The target was a bacterial VOC domain-containing protein. Its binding site was a stretch of beta strands, with both hydrophobic and polar side chains, bordered by loops carrying several acidic residues.

Target sequence: MSVKAIPDGYHSITPYLIVKDGNAAIKFYQSAFSAEIILVLNTPDGGVAHAEIKIGDSHIMLAEEYMDMDFVSPETLGGAGLSLMLYLDDVDLAFAQAIAAGGLELKAVADQFYGDRAGTLKDPFGHVWTLGTHIEDLTEDQIKQRMMAEFS

The starting design was a helical minibinder of 69 residues: SLFKRALREARKVAREEFLEFFKKQGFTKFLDAGDDFSGLTEEEQEKPIKAMAAYHPGAMRRIILKAQQ

Modelled complex:
């Protein structure tokens, strides 16, 4: 068996992000999340027809808008239709890095009742990211106890 | 240019693997073009690439890597 159903470097789900300015987005993800460029195809006018980057252990595809397929950016929609969770070793450093690169803080980094230290930002292209570091392994009962204490 | 080489690779993949799909999408000029694509406008060259990326994102890595040599 020489063919893998899931190619090396990929997982079952790969995000395909749509932005207005693909080159600016790639630069931002490199600065904010230490993204590595896997490949980029620019159109003759310099825009991005298709790109792939790697953040942590995960590949992300991205392209500029293509309305024929309803590839529409959050900037055009006025909001994002999904958000992304990015786990990493040190969320305090990573979140500060992303804000310094141009991210907009939506929720400050804090210890959450579910055992993650996490914060949420919006990138300059309208995509929403929660960055987190898992800091405690909690049982279902421990989480329920914390939820009742926090929300009561 | 990298874009033109990617166009040639995309046309090859479209003809070999996705011929009926690309015909139905209205890309007959692209499928039948010469290697310089001189009979196509810039938009007519860009749309097949964007369609390949949107409908067959898994093919784009091979197309781009082969175009890069």
């Amino acid at each position: 068996m020489s063919v893998k159903a899931i190619p090396d470097g990929y997982h079952s789900i790969t995000p395909y992000l749509i932005v207005k300015d693909g080159n600016a987005a790639i630069k931002f993800y490199q600065s904010a999340f230490s993204a590595e460029i896997i490949l980029v195809l620019n159109t003759p006018d310099g825009g991005v027809a298709h790109a792939e980057i790697k953040i942590g252990d995960s590949h992300i595809m991205l392209a500029e808008e293509y309305m024929d397929m309803d590839f529409v950016s959050p900037e055009t929609l006025g909001g994002a239709g999904l958000s992304l969770m990015l786990y990493l070793d040190d969320v305090d450093l990573a979140f500060a890095q992303a804000i310094a690169a141009g991210g907009l803080e939506l929720k400050a980094v804090a210890d959450q009742f579910y055992g993650d230290r996490a914060g949420t930002l919006k990138d300059p292209f309208g995509h929403v990211w929660t960055l987190g570091t898992h800091i405690e392994d909690l049982t279902e009962d421990q989480i329920k106890q914390r939820m009742m204490a926090e929300f009561s | 240019s990298l874009f033109k080489r990617a166009l040639r690779e995309a046309r090859k993949v479209a003809r070999e693997e996705f011929l009926e799909f690309f015909k139905k999408q209205g890309f007959t000029k692209f499928l039948d073009a010469g290697d310089d694509f001189s009979g196509l406008t810039e938009e007519e060259q860009e749309k097949p690439i964007k369609a390949m990326a949107a409908y067959h994102p898994g093919a784009m890595r091979r197309i781009i890597l082969k175009a890069q040599q």

Nothing was tested at the bench: all structures and effects on binding here are a model's predictions. Each mutant was built on the best design so far, the baseline, and compared with it.

## Mutant 1: E46V

Given E46V, the model expected improved binding. In the binder's third helix, E46 had rested against target T43 and P44, with its negative charge close to target D45. Valine kept the T43 contact and carried no charge, which probably relieved some repulsion, although binder E42 now sat near D45. Elsewhere, binder K50 gained a hydrogen bond to the backbone of target E65, and binder R61 met target E52. This mutant became the baseline.

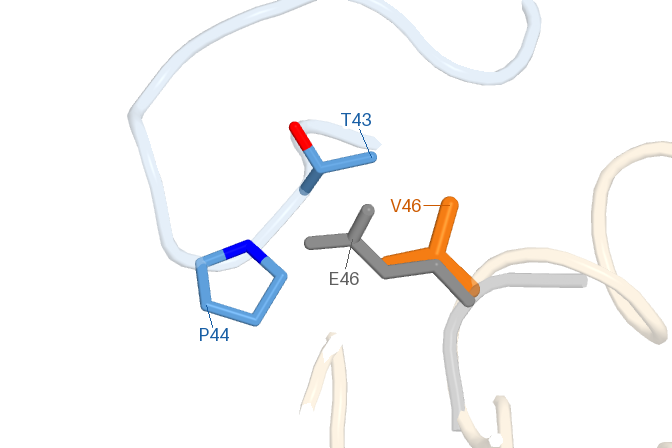
E46V beside target T43 and P44, with the old side chain in gray, the new one in orange and target residues in blue. In every panel, a dashed line is a polar contact in that particular model; the discussion ignores those that don't recur across predictions.

## Mutant 2: K50R

With K50R, one turn along the same helix, predicted binding stayed about where it was. Arginine still lay against target Y66, but swapped lysine's hydrogen bond to the target E65 backbone for one to the V48 backbone, and formed a salt bridge with target E64. The backbone of binder A53 also bonded to target Y16. These additions brought no clear benefit, and the baseline kept its lysine.

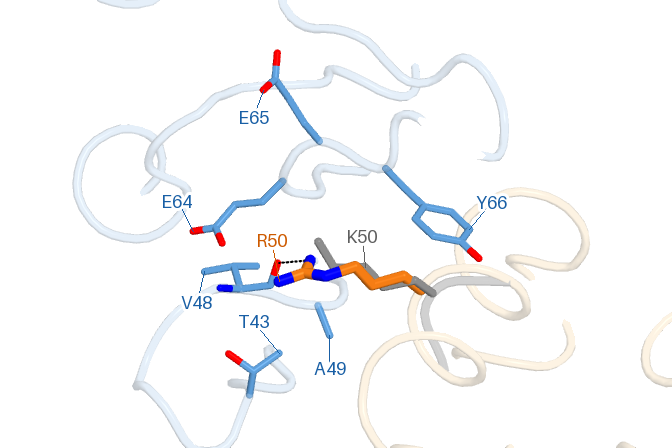
K50R with target T43, V48, A49, E64, E65 and Y66.

## Mutant 3: Y55K

For Y55K, predicted binding moved upward. At the end of the third helix, lysine leaned on target M69 just as tyrosine had. Binder F21 also reached M69, while binder K50 lost its bond to the target E65 backbone. Lysine can offer its hydrocarbon stem to a methionine, and its positive tip may have suited this acidic loop, though it formed no salt bridge. Y55K joined the baseline.

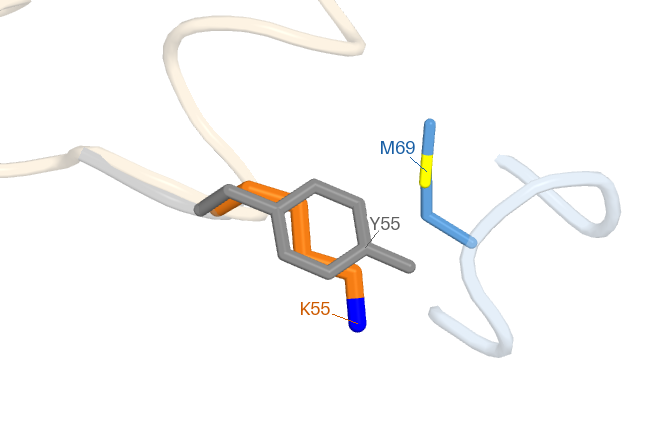
Y55K next to target M69.

## Mutant 4: A51R

The model's verdict on A51R was greatly reduced binding. Alanine, in the third helix, had only grazed target Y66 and M69. Arginine pressed against both and hydrogen-bonded to Y66, but binder F21 and Q25 lost hold of M69, and binder K47 lost Y66. The long side chain seems to have made its contacts at its neighbors' expense, and it was dropped.

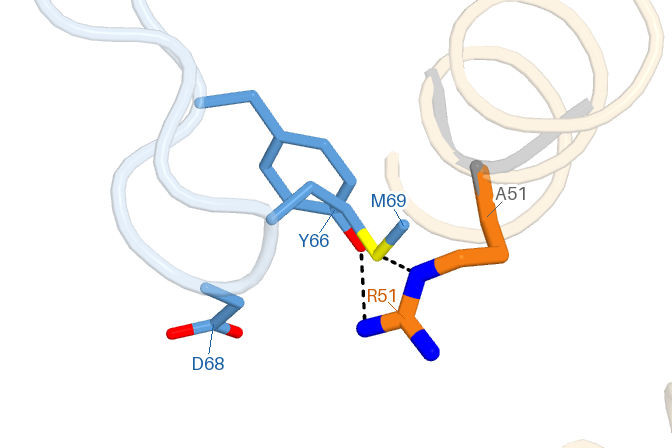
A51R with target Y66, D68 and M69.

## Mutant 5: K50R and H56F

Given K50R and H56F together, the model expected stronger binding. Where lysine had simply touched target Y66, arginine again added a hydrogen bond to the target V48 backbone and a salt bridge with target E64. Binder position 56, in the loop between the third and fourth helices, had no lasting target contact as either histidine or phenylalanine.

K50R alone had been neutral, so it is tempting to credit the phenylalanine, perhaps for steadying the loop. But that comparison preceded Y55K, and H56F was never tried alone. Both mutations entered the baseline, with the credit unresolved.

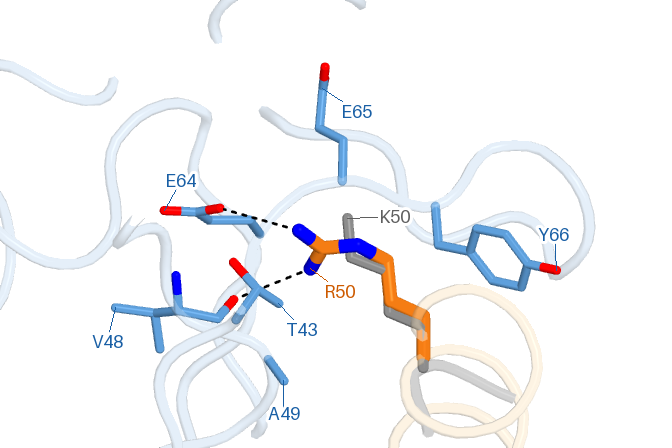
K50R with target T43, V48, A49, E64, E65 and Y66.

## Mutant 6: A51M and A53L

When A51M and A53L were made in the third helix, predicted binding fell sharply. Methionine touched target M69, as alanine had. Leucine reached target A49 as well as H50, but the backbone hydrogen bond from position 53 to target Y16 disappeared. Binder F21 and Q25 let go of M69, and binder P57 left Y16. Despite a few new contacts elsewhere, the extra bulk probably kept the helix from seating closely. Either mutation could have been responsible, and neither was kept.

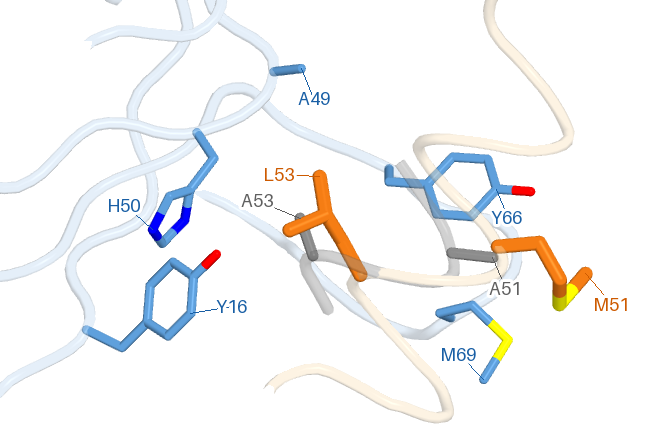
A53L and A51M with target Y16, A49, H50, Y66 and M69.

## Mutant 7: A53E

For A53E, the predicted direction was steeply downward. Glutamate preserved the backbone bond to target Y16, added hydrogen bonds to target Y16 and H50, and touched target A63. However, binder P57 lost target M61, and binder M60 lost H50. A tight space would explain this, and burying a charge there may have added to the cost. The alanine stayed.

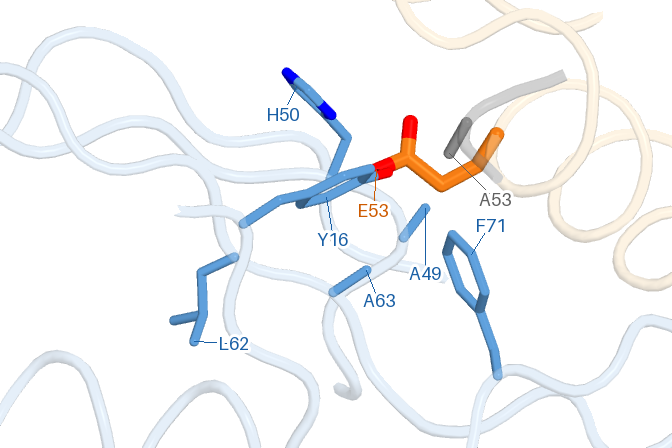
A53E with target Y16, A49, H50, L62, A63 and F71.

## Mutant 8: K55E

The computed verdict on K55E was reduced binding. Glutamate hardly reached target M69, which lysine had rested against. Binder A53 also lost target H50, and binder R61 lost target E52. With lysine favored over both tyrosine and glutamate, this position appeared to prefer a positive charge, plausibly because target D68 lies in the same loop. K55 was retained.

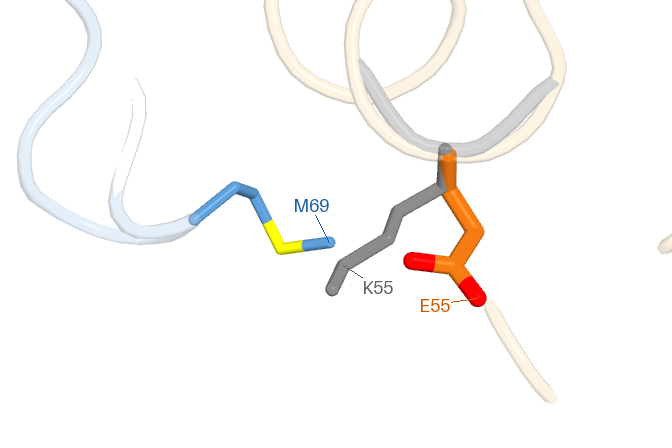
K55E next to target M69.

## Mutant 9: I64L

Given I64L, the model expected diminished binding. In the binder's fourth helix, both side chains touched target L39, L41 and H50. Binder F3 gained target L41, while binder V46 lost target P44. The contacts do not really explain the decline, though isoleucine's branching may fit this patch better. The mutation was set aside.

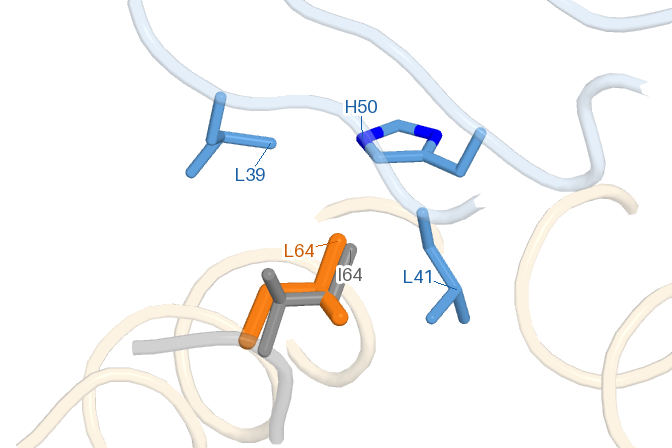
I64L against target L39, L41 and H50.

## Mutant 10: L2I and E42Q

With L2I and E42Q, predicted binding held roughly steady. In the binder's first helix, isoleucine only brushed target L41, which leucine had contacted fully. In the third, glutamine stayed against target P44 and removed the negative charge near target D45. A loss and a gain may have cancelled, or neither mattered much. The baseline was unchanged.

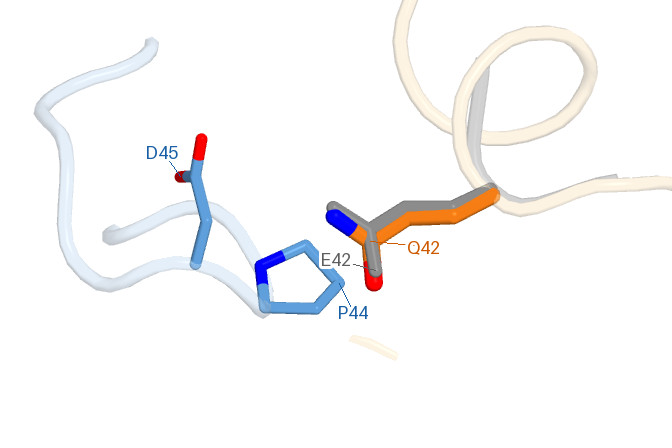
E42Q beside target P44 and D45.

## Mutant 11: Q25N and E42V

For Q25N with E42V, the prediction moved in neither direction. The shorter asparagine still reached target M69 from the first helix, and valine kept the contact with target P44 without a charge facing target D45. Removing that charge had again brought no net gain, suggesting that the repulsion at binder position 42 was mild. Neither mutation was adopted.

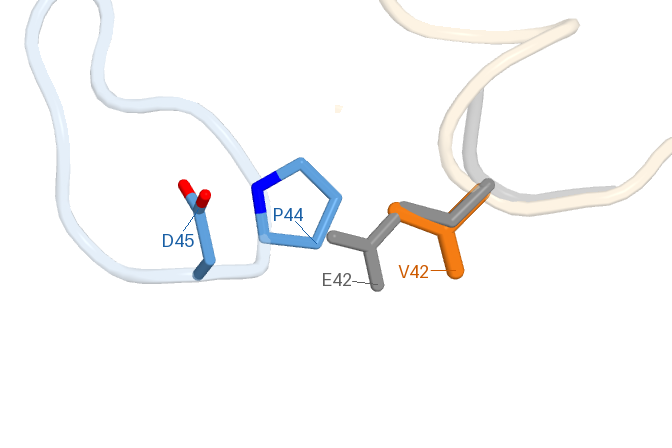
E42V beside target P44 and D45.

## Mutant 12: R50F

The model's verdict on R50F was weaker binding. Phenylalanine lay against target T43, A49 and Y66, but could not reproduce arginine's salt bridge with target E64 or its hydrogen bond to the target V48 backbone. Binder A53 also lost its hold on target Y16 and H50, and binder R61 lost a hydrogen bond to target Y10. Hydrophobic contact seemed a poor substitute for a flexible, positive side chain, so arginine remained.

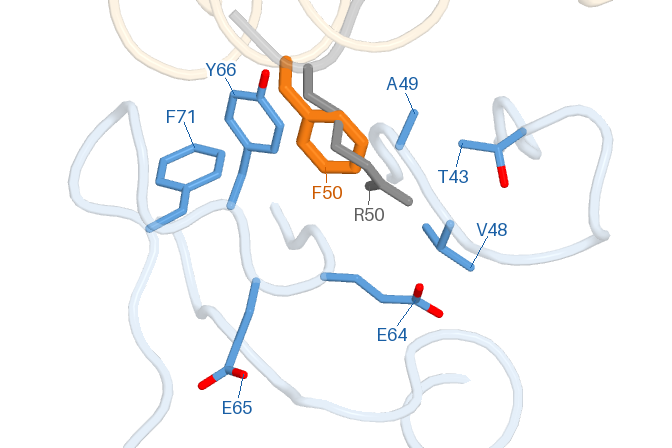
R50F with target T43, V48, A49, E64, E65, Y66 and F71.

## Mutant 13: P57Y

Given P57Y, the model expected much poorer binding. At the start of the fourth helix, tyrosine touched target Y16 and M61, just as proline had. Binder A53 lost target H50, and binder E42 moved away from target D45. These shifts say little about so large a drop, but proline's compact, rigid ring may have helped both to start the helix and to fit the surface. The proline was kept.

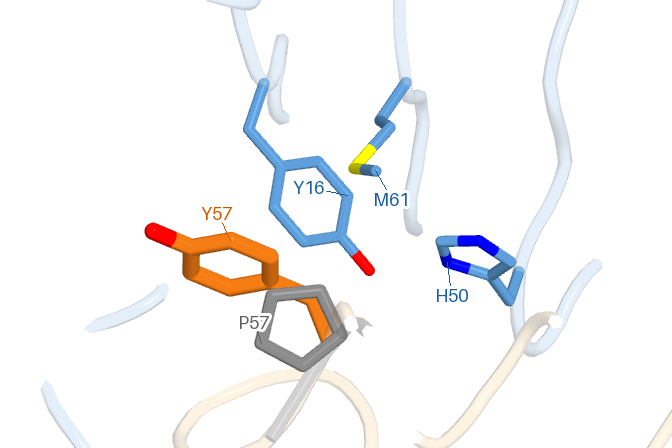
P57Y with target Y16, H50 and M61.

## Mutant 14: A6F and I64N

When A6F and I64N were combined, predicted binding dropped steeply. The model could no longer place the binder reliably, so there were no new contacts to interpret. In the baseline, binder A6 in the first helix and I64 in the fourth both touched target L41. Crowding from phenylalanine or a polar asparagine on that hydrophobic patch could each have done the damage. Both were discarded.

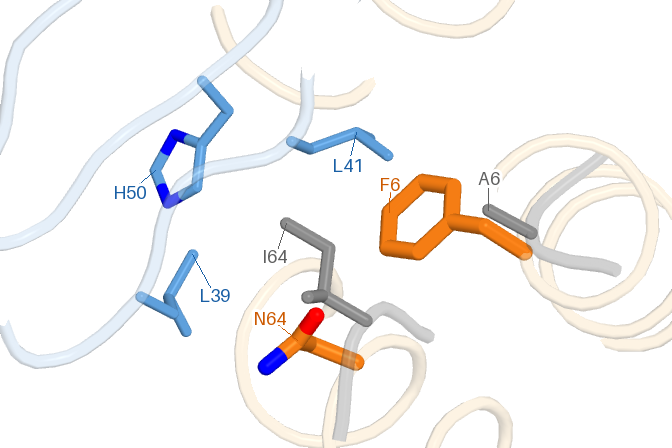
I64N and A6F with target L39, L41 and H50.

## Mutant 15: L65I

For L65I, the predicted direction was flat. Leucine had rested on target L39 from the fourth helix, and isoleucine only skimmed it. That contact was probably peripheral, since loosening it cost so little. The baseline kept leucine.

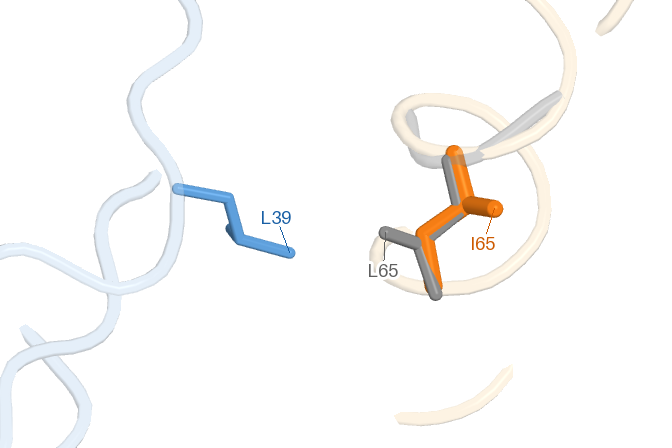
L65I next to target L39.

## Mutant 16: E42M and K47F

The computed verdict on E42M with K47F, both in the third helix, was reduced binding. Methionine kept target P44 without the charge near target D45, while phenylalanine touched target M69 in addition to lysine's partner, Y66. Binder Q25 lost M69, binder V46 lost P44, and binder R50 moved its backbone-directed hydrogen bond from target V48 to E64. Other mutants had tolerated changes at position 42, making K47F the likelier cause, but it was not isolated. Neither was carried forward.

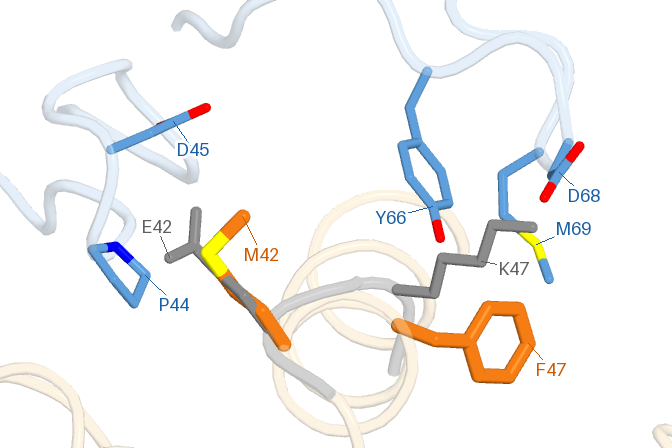
K47F and E42M with target P44, D45, Y66, D68 and M69.

## Mutant 17: A54L and I64V

Given A54L and I64V, the model expected weaker binding. In the third helix, leucine kept alanine's contact with target F71 but traded M69 for Y16 and Y66. The smaller valine held target L39 and L41 but no longer reached H50. Binder K47 gained a salt bridge with target D68, while binder R50 lost its own with target E64, along with its bond to the target V48 backbone. Crowding at one position or underfilling at the other could account for the result, and the baseline stood.

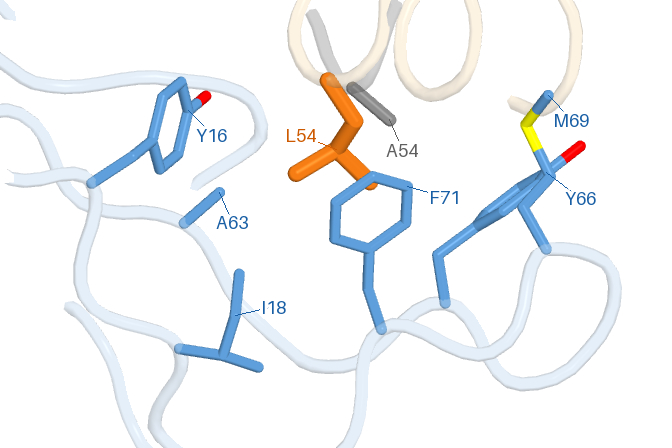
A54L with target Y16, I18, A63, Y66, M69 and F71.

## Mutant 18: R50Y

With R50Y, predicted binding went down a long way. Tyrosine touched target T43, A49 and Y66 and even kept a hydrogen bond to the target V48 backbone, but the salt bridge with target E64 was gone. As with phenylalanine, binder A53 lost target Y16 and H50, and binder V46 also left target P44. Both rings apparently disturbed how the helix sat, though the contacts do not show why tyrosine fared worse. It was not kept.

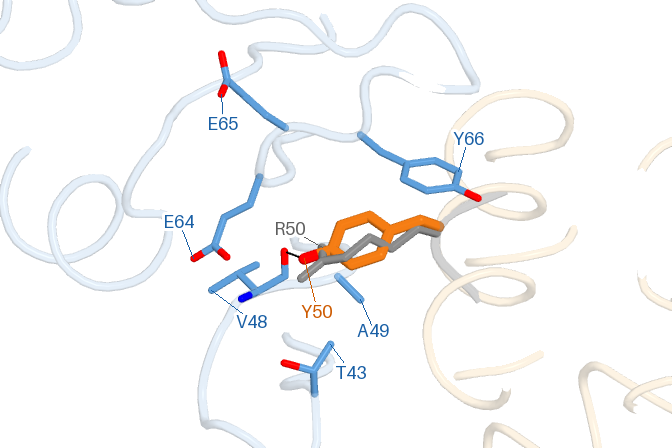
R50Y with target T43, V48, A49, E64, E65 and Y66.

## What this target wants from a binder

The best design was mutant 5, carrying E46V, K50R, Y55K and H56F. It was predicted to bind far better than the starting design, with a confidently modelled interface.

Final sequence: SLFKRALREARKVAREEFLEFFKKQGFTKFLDAGDDFSGLTEEEQVKPIRAMAAKFPGAMRRIILKAQQ

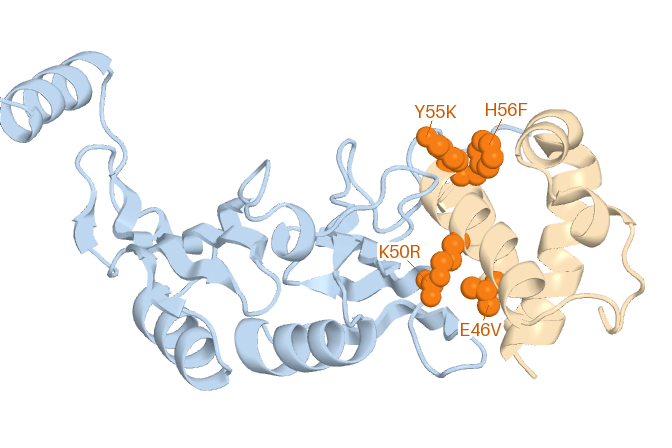
The final complex, with the target in pale blue, the binder in pale orange and side chains that differ from the start as orange spheres.

The predictions favor a closely seated third helix with small residues facing the target. Binder A51 lay against target M69, A53 against Y16 and H50, and A54 against M69 and F71. Every mutant that enlarged one of these alanines fared worse, although A54 was changed only as part of a pair.

Around them, the predictions favor an uncharged residue such as valine at binder position 46, near target D45, and long, positive side chains at 50 and 55, near the acidic loop holding target E64 and D68. Phenylalanine at 56 is worth keeping alongside R50, though it had no direct target contact.

On the strands, the predictions favor proline at binder position 57, against target Y16 and M61, and isoleucine at 64, over target L39, L41 and H50. Binder positions 2, 25, 42 and 65 looked more forgiving of the changes tried. The things to avoid are negative charge at 46 or 55, aromatic rings at 50 or 57, and extra bulk in place of the alanines, even when it brings new hydrogen bonds.